# Designing a minibinder for a maltokinase cap domain

A tyrosine on a loop of the target stands among aromatic and acidic residues at the site studied here. The target is a maltokinase N-terminal cap domain-containing protein from Xanthomonadaceae, and the binder is a helical protein of 66 residues.

Target sequence: MVAPVVDTWELPDTPGTRAQWEARFGKENLRAETRYGPEGEGEYPVLVLFPDDARKRLVLDLDADRADAAVTGVSVSDAESLWHEASGLRVGMPLAELVALNGASISFFGLDWDYGGTVEDWHDGRLGNPPGASRFRAVTLVAREGADGDAVPVGDSSFRSDDAQWPGIGKDLLVGEIGIHWSMDGTP

Starting binder: MSIVGEFAKKYLKDPEKIEEMIEFLRENIKKMTEEDRQLVMYLLKKSGGRFKEAYEEFKKMMRELQ

Predicted complex (target, then binder):
């Protein structure tokens, strides 16, 4: 008798294939969708795990809209999501807590544009992506509900988490999305 | 000054500049750290099919670094 799959809700270490994800979770729990890039431009295929449950939903990027597709990334952005990393990194984590997990300040793009809130540099902290890693972590910050718009940095410039000009951002910015991308840099 | 910040500011907002984007990446790839290169890959992928040509060209550039 095969033991049940233990559900830890940890974001995966390996990307796998569409077929492997369908075999593990059942095709009925995965829905093929087409997603769009910023401004509604461009289309790319995804597979959405548990598409109707915001606690369990995970978006899988596919390299093609085919049964034999490779998974190239996963992402989660639901505030109530169970998905997390072993470190405790999760959607909804305050910036101050993210910095503590990282063990160093971070740099990020200001808010209110298509790539706003993207963590640009982990400053050699623990959440960074060391040379040779095949698994790349990306984090995007958002303002918490109710944050003062004048108290958070906006625009297409970089800002630091420890900038005294923005003393409240540790509480006012949250992790809004976690994305995992597996390297396709031509490594055989 | 961050190479990834400059890239994002100058090119990710303007799909009409895709050839300039590709040349910028070619000129700067050796100055990037590996983490920077992976972040660029992620941002290009996150942009959907709009920058697919740049994504594929940057993958080729990364292979040539090996």
């Amino acid at each position: 008798m095969v033991a049940p799959v233990v559900d830890t809700w940890e974001l995966p270490d390996t990307p796998g294939t569409r077929a492997q994800w369908e075999a593990r979770f059942g095709k009925e729990n995965l829905r093929a969708e087409t997603r769009y890039g910023p401004e509604g431009e461009g289309e790319y295929p995804v597979l959405v795990l548990f598409p109707d449950d915001a606690r369990k939903r995970l978006v899988l990027d596919l390299d093609a809209d085919r049964a034999d597709a490779a998974v190239t990334g996963v992402s989660v952005s639901d505030a109530e999501s169970l998905w997390h990393e072993a470190s405790g990194l999760r959607v909804g984590m305050p910036l101050a807590e993210l910095v503590a997990l990282n063990g160093a300040s971070i740099s990020f793009f200001g808010l209110d544009w298509d790539y706003g809130g993207t963590v640009e540099d982990w400053h050699d902290g623990r959440l960074g992506n060391p040379p040779g890693a095949s698994r790349f972590r990306a984090v995007t910050l958002v303002a918490r509900e109710g944050a003062d718009g004048d108290a958070v940095p906006v625009g297409d410039s970089s800002f630091r988490s420890d900038d005294a000009q923005w003393p409240g951002i540790g509480k006012d910015l949250l992790v809004g999305e976690i994305g995992i991308h597996w390297s396709m840099d031509g490594t055989p | 000054m961050s190479i990834v910040g400059e890239f994002a500011k100058k090119y990710l907002k303007d799909p009409e500049k895709i050839e300039e984007m590709i040349e910028f990446l070619r000129e700067n790839i050796k100055k990037m750290t590996e983490e920077d290169r992976q972040l660029v890959m992620y941002l290009l992928k996150k942009s959907g099919g709009r920058f697919k040509e740049a994504y594929e060209e940057f993958k080729k550039m990364m292979r040539e670094l090996q």

All structures and changes in binding come from computation, not experiment. Each step modifies the parent, the best design so far. Residues numbered above 100 belong to the target; the others are the binder's unless marked otherwise.

## Step 1: K9R and G49K

If we introduced K9R and G49K, should we expect the binder to improve?

Prediction: No, expect no meaningful change.

In helix 1, Lys9 rests against Asp156, whereas arginine keeps the charge but only grazes Asp156 and Ser157. Loop residue Gly49 skims the target's Gly42 and Glu43, and lysine makes fuller contact with that glycine. Neither new cation forms a salt bridge, which may explain the tie. The parent stays.

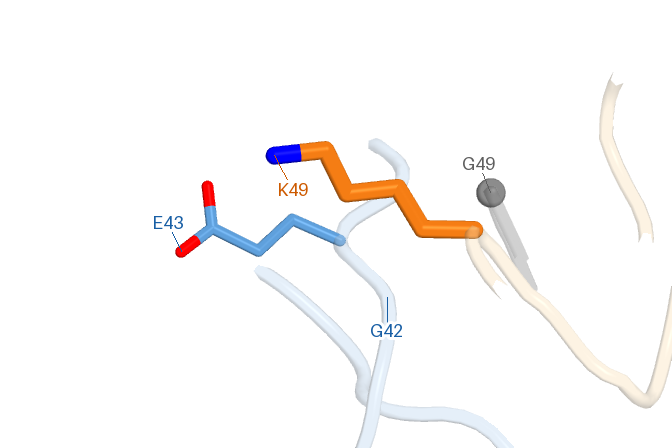
G49K near the target's Gly42 and Glu43, with the old side chain gray, the new one orange and target residues blue. Here and below, any dashes link polar atoms that lie close in one sampled model; the text goes by what most predictions agree on, which may be fewer bonds.

## Step 2: L43F and Y55F

Is the L43F/Y55F variant predicted to show enhanced affinity over the parent?

Prediction: No, diminished.

Leu43 in helix 3 lies against Tyr115. Phenylalanine also reaches Phe109 and Thr118 and adds a backbone hydrogen bond to Tyr115, but the hydrogen bonds from Lys46 to Thr140 and Ser47 to Tyr115 disappear. In helix 4, residue 55 loses its hydroxyl and its faint contact with His181. The larger ring at 43 may displace its neighbors, though either substitution could be responsible.

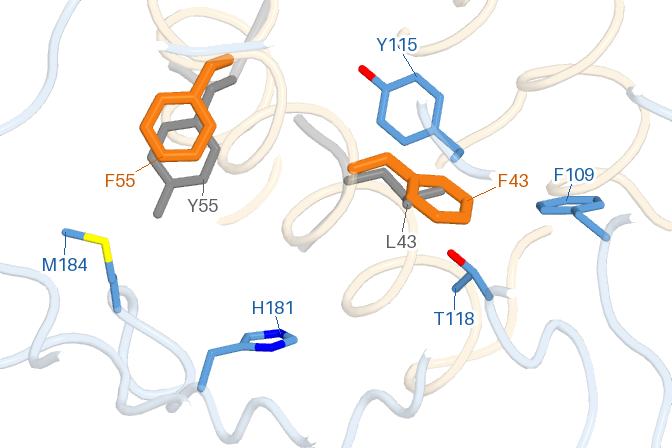
L43F and Y55F with target residues Phe109, Tyr115, Thr118 and His181.

## Step 3: G5K and Q38F

Imagine a binder that differs from the parent only by G5K and Q38F. How would its computed affinity compare?

Prediction: Lower than the parent's.

Gly5 in helix 1 hydrogen-bonds to Glu120 through its backbone; lysine forms a salt bridge there and meets Ser158. In helix 3, phenylalanine keeps Gln38's contact with Phe136 and adds Trp182 and Ser183. Tyr42 gains a hydrogen bond to Thr140, but Ser2 and Ser47 lose theirs to Glu120 and Tyr115. Those losses may outweigh the gains.

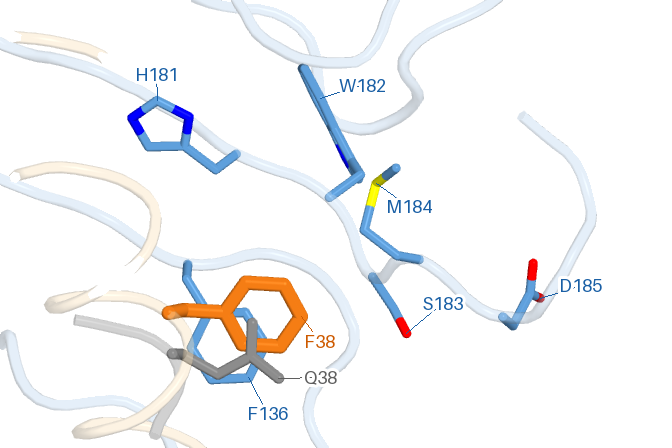
Q38F with target residues Phe136, Trp182 and Ser183.

## Step 4: S2P and L43I

Could S2P and L43I give the binder a tighter modelled hold on the target?

Prediction: No, a much looser hold.

Proline near the N-terminus lacks the hydroxyl of Ser2, and the hydrogen bond to Glu120 goes. Isoleucine still meets Tyr115, as Leu43 does. It branches closer to the backbone and suits helices less well, so it may fit poorly, but the contacts alone do not explain so large a drop.

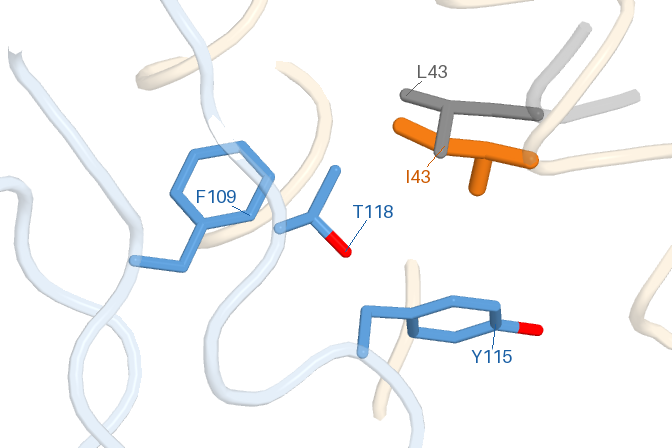
L43I with target residues Phe109, Tyr115 and Thr118.

## Step 5: L12F and G49N

Would L12F and G49N be expected to compromise the binder's hold?

Prediction: Yes, they likely compromise it.

Phenylalanine at loop position 12 retains leucine's contact with Tyr115, and Asn49 settles against the target's Glu41. Meanwhile Lys13 leaves Trp113, and Lys46 loses its hydrogen bond to Thr140. The bulkier ring may disturb neighboring Lys13, but its effect cannot be separated from that of G49N.

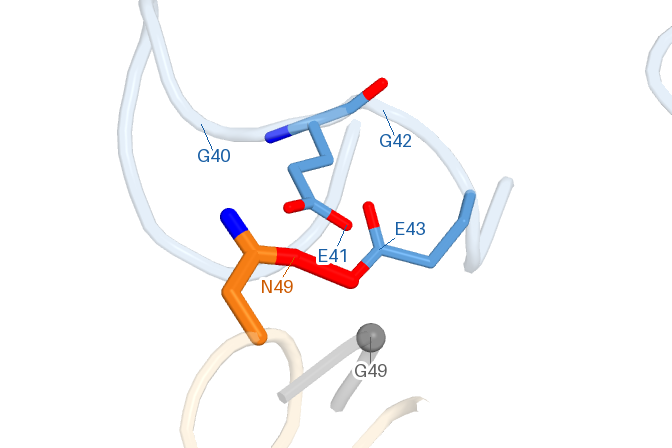
G49N beside the target's Glu41, Gly42 and Glu43.

## Step 6: K9Y and L43I

If we introduced K9Y and L43I, should we expect an improvement?

Prediction: No, expect a large decline.

Tyr9 stays against Asp156 but lacks lysine's complementary charge, and Ile43 remains beside Tyr115. Lys13 loses Trp113, while the Lys46–Thr140 and Ser47–Tyr115 hydrogen bonds break. L43I now features in two steep declines with different partners, making it the likely cause, although it is never tested alone.

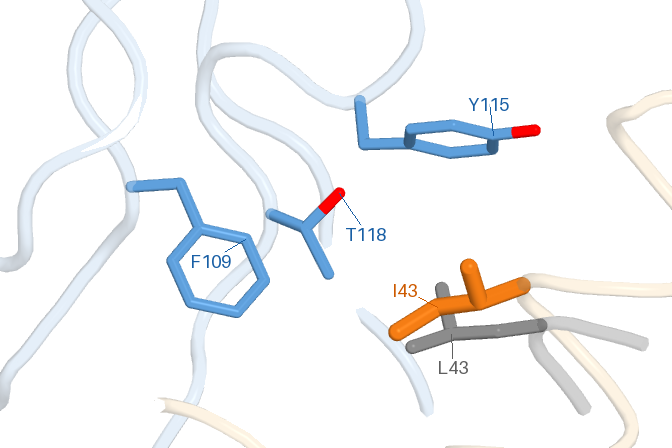
L43I shown with Phe109, Tyr115 and Thr118 of the target.

## Step 7: L12G and K13T

Does the L12G/K13T variant show enhanced predicted affinity over the parent?

Prediction: No, comparable.

Gly12 trades leucine's side-chain contact with Tyr115 for a backbone hydrogen bond, and Ala8 now touches that tyrosine. Thr13 gives up lysine's salt bridge to Asp156 but keeps Trp113 and adds Asp114. Lys46 and Ser47 also lose polar links. This binder loop seems able to offset losses with new contacts. The parent is retained.

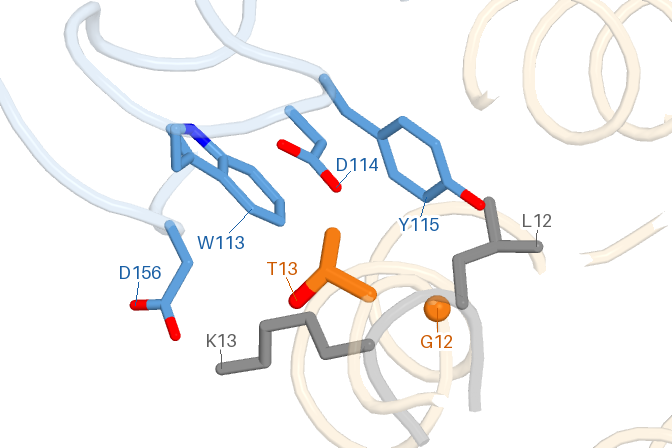
L12G and K13T with target residues Trp113, Asp114, Tyr115 and Asp156.

## Step 8: Q38H and G48M

Imagine the parent carrying Q38H and G48M. How would its computed affinity compare?

Prediction: Comparable, roughly unchanged.

Histidine keeps Gln38's contact with Phe136 and hydrogen-bonds to His181. Loop residue Gly48 only brushes the target's Gly37 and Tyr44, whereas methionine leans on that tyrosine. Tyr42 gains hydrogen bonds to Thr140 and Glu177. The contacts do not explain why these additions bring no benefit, and neither substitution is kept.

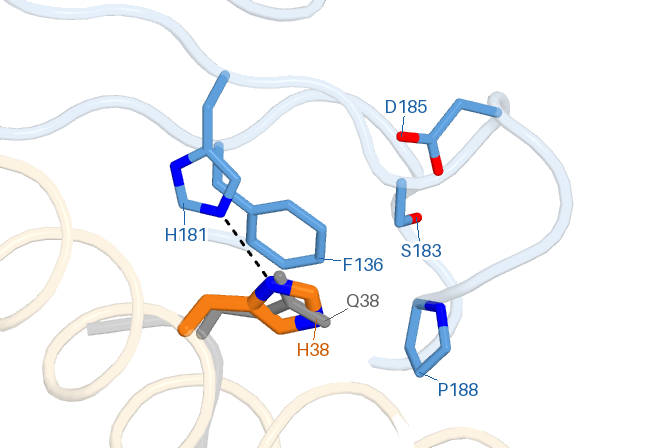
Q38H with target residues Phe136 and His181.

## Step 9: L12R and K59P

Could L12R and K59P tighten the predicted hold?

Prediction: No, the hold stays similar.

Residue 12 leaves Tyr115 and, as arginine, reaches Trp113 and Asp114 and forms a salt bridge with Asp156. Lys13 loses its own links to Trp113 and Asp156, so one cation seems simply to replace another. Proline in helix 4 removes Lys59's slight contact with Met184. The parent stands.

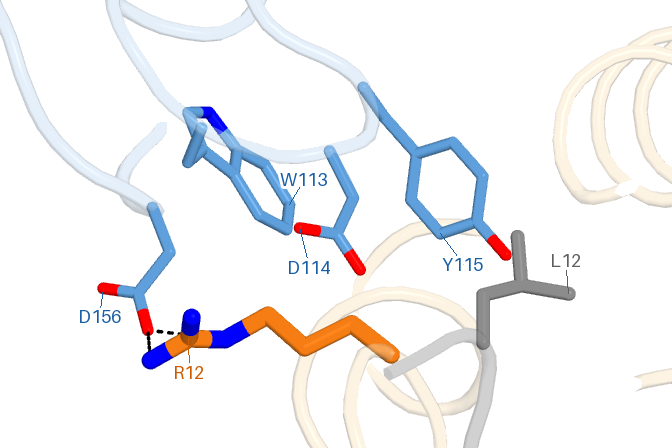
L12R with target residues Trp113, Asp114, Tyr115 and Asp156.

## Step 10: K9R and E34D

Would K9R and E34D be expected to compromise the hold?

Prediction: Unlikely; the hold probably tightens.

Arg9 lies against Asp156 as lysine does. In helix 3, Asp34 keeps glutamate's contact with Pro131 and adds a hydrogen bond to the Gly132 backbone, while Gln38 gains one to the Ala133 backbone. The shorter acid may sit at a better distance from this target loop. Since K9R brings no gain alongside G49K in step 1, E34D is the likelier contributor, though it is not isolated. Both carry forward.

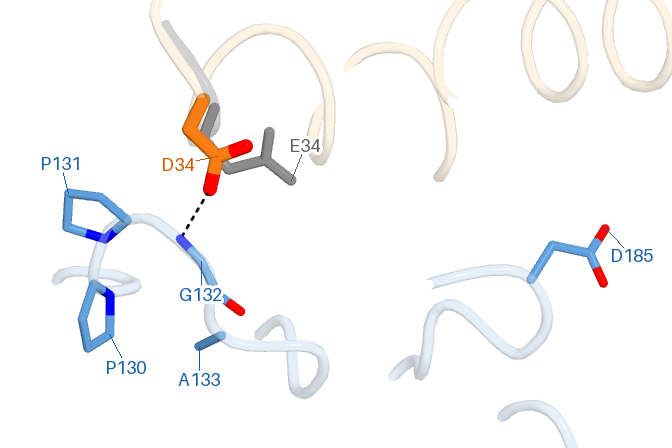
E34D with target residues Pro131, Gly132 and Ala133.

## Step 11: G5A and M41L

If we introduced G5A and M41L, should we expect the binder to improve?

Prediction: Yes, improvement expected.

Ala5 loses glycine's backbone hydrogen bond to Glu120 and only grazes Phe109 and Ser158, but alanine generally stabilizes a helix. Met41 in helix 3 has no lasting target contact; leucine meets Met184, and Met62 joins it. Helix stability, this hydrophobic cluster or both could account for the gain. This variant becomes the parent.

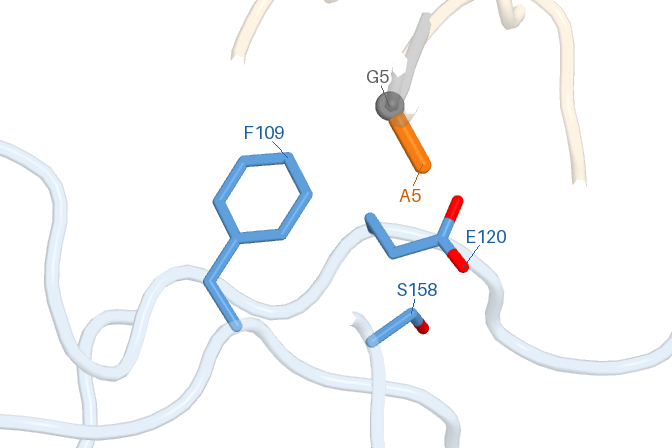
G5A with target residues Phe109, Glu120 and Ser158.

## Step 12: A5F and R50Q

Is the A5F/R50Q variant predicted to show enhanced affinity?

Prediction: No, comparable.

Phe5 extends well beyond alanine, contacting Phe109, Trp113, Asp156 and Ser157, but Ala8 loses Phe109 and Lys13 loses its salt bridge. In helix 4, Gln50 exchanges arginine's salt bridges with the target's Glu39 and Glu41 for a hydrogen bond to the target's Gly42 backbone. New aromatic packing may just balance lost charge pairs. Neither substitution is adopted.

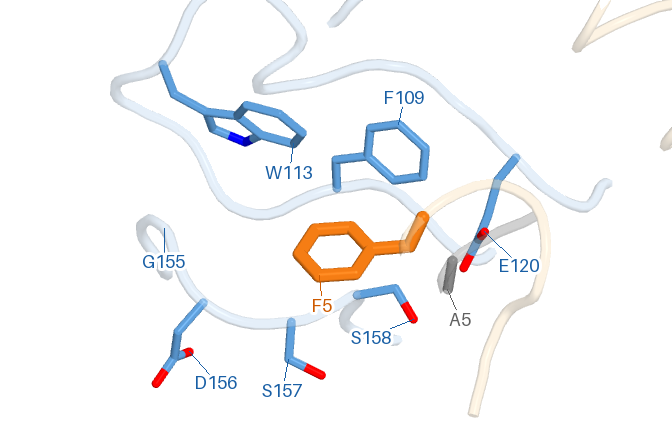
A5F with target residues Phe109, Trp113, Asp156 and Ser157.

## Step 13: V4I and K45S

Imagine a version of the parent with V4I and K45S. How would its computed affinity compare?

Prediction: Higher than the parent's.

In helix 1, isoleucine, like valine, only skims Phe109, and it also brushes Glu120. Lys45 in helix 3 has a salt bridge with the target's Asp61 and hydrogen bonds to the target's Thr72 and His181; serine surrenders them all. However, Gln38 and Tyr42 now reach Met184, and Arg50 pairs with Asp114 instead of the target's Glu39. Removing the long lysine may let helix 3 seat better, though V4I could contribute. Both are kept.

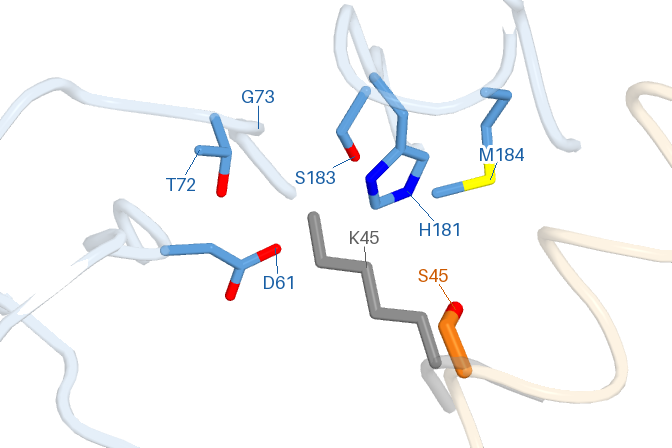
K45S with the target's Asp61, Thr72, His181 and Met184.

## Step 14: L43M and Y55F

Could L43M and Y55F give a tighter modelled hold?

Prediction: No, a looser hold.

Met43 reproduces Leu43's contacts in this parent, touching Phe109 and Tyr115 and keeping a backbone hydrogen bond to the tyrosine. Phe55 loses tyrosine's faint contacts with Ser183 and Met184. Ser2 and Arg9 gain polar links, but Lys59 loses its hydrogen bond to the Thr187 backbone. As in step 2, positions 43 and 55 change together, so the cause is ambiguous.

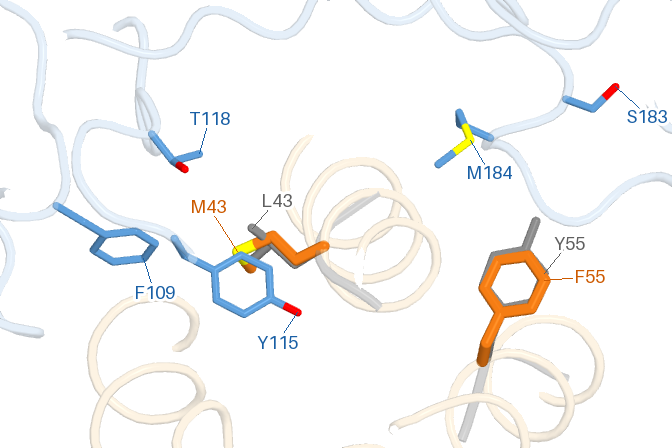
L43M and Y55F with target residues Phe109, Tyr115, Ser183 and Met184.

## Step 15: Q38L and L43M

Would Q38L and L43M be expected to compromise the hold?

Prediction: Yes, they likely compromise it.

Leu38 keeps Phe136 but loses glutamine's contact with Met184 and, lacking an amide, its hydrogen bond to the Ala133 backbone. Tyr42 also leaves Met184, and Lys59 releases Gly186 and Thr187. Met43 again matches leucine's contacts. Both the missing amide and methionine's greater flexibility are plausible costs.

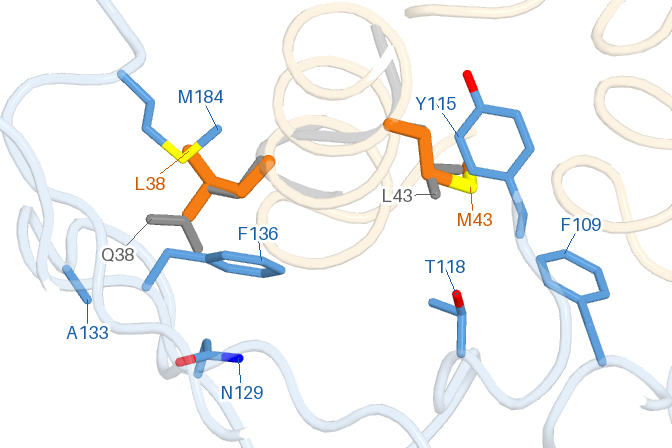
Q38L and L43M with target residues Phe109, Tyr115, Ala133, Phe136 and Met184.

## The resulting design

The best design comes from step 13 and carries V4I, G5A, K9R, E34D, M41L and K45S. It is predicted to bind far better than the starting design, and its interface is modelled with confidence.

Final binder: MSIIAEFARKYLKDPEKIEEMIEFLRENIKKMTDEDRQLVLYLLSKSGGRFKEAYEEFKKMMRELQ

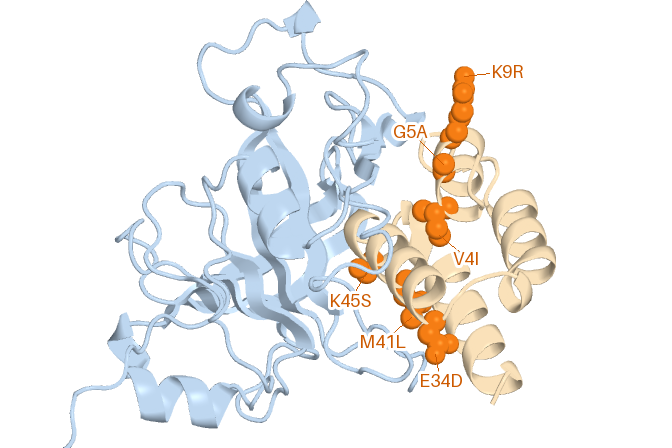
The whole final complex, with the target pale blue, the binder pale orange and side chains that differ from the start as orange spheres.

## What this target wants

The predictions favor an interface carried by helix 3. Leu43 meets Phe109 and Tyr115, Leu39 and Tyr42 cover Phe136, and Leu41 and Tyr42 contact Met184. Polar side chains suit the neighboring target loop, where Asp34, Glu35 and Gln38 hydrogen-bond to the backbone. At the edges, Lys13 and Arg50 pair with Asp156 and Asp114, while Lys59, Met62 and Arg63 engage the target's C-terminal tail. The best variants have small residues at 5 and 45, and position 12 tolerates glycine or arginine in the pairs tried.

Because substitutions come in pairs, individual effects remain inferences. The strongest caution is against replacing Leu43: every variant that does so is predicted to bind less well, especially with isoleucine. The predictions also disfavor variants with phenylalanine or leucine at 38, or phenylalanine at 55, and they give no reliable reward for extra contacts alone.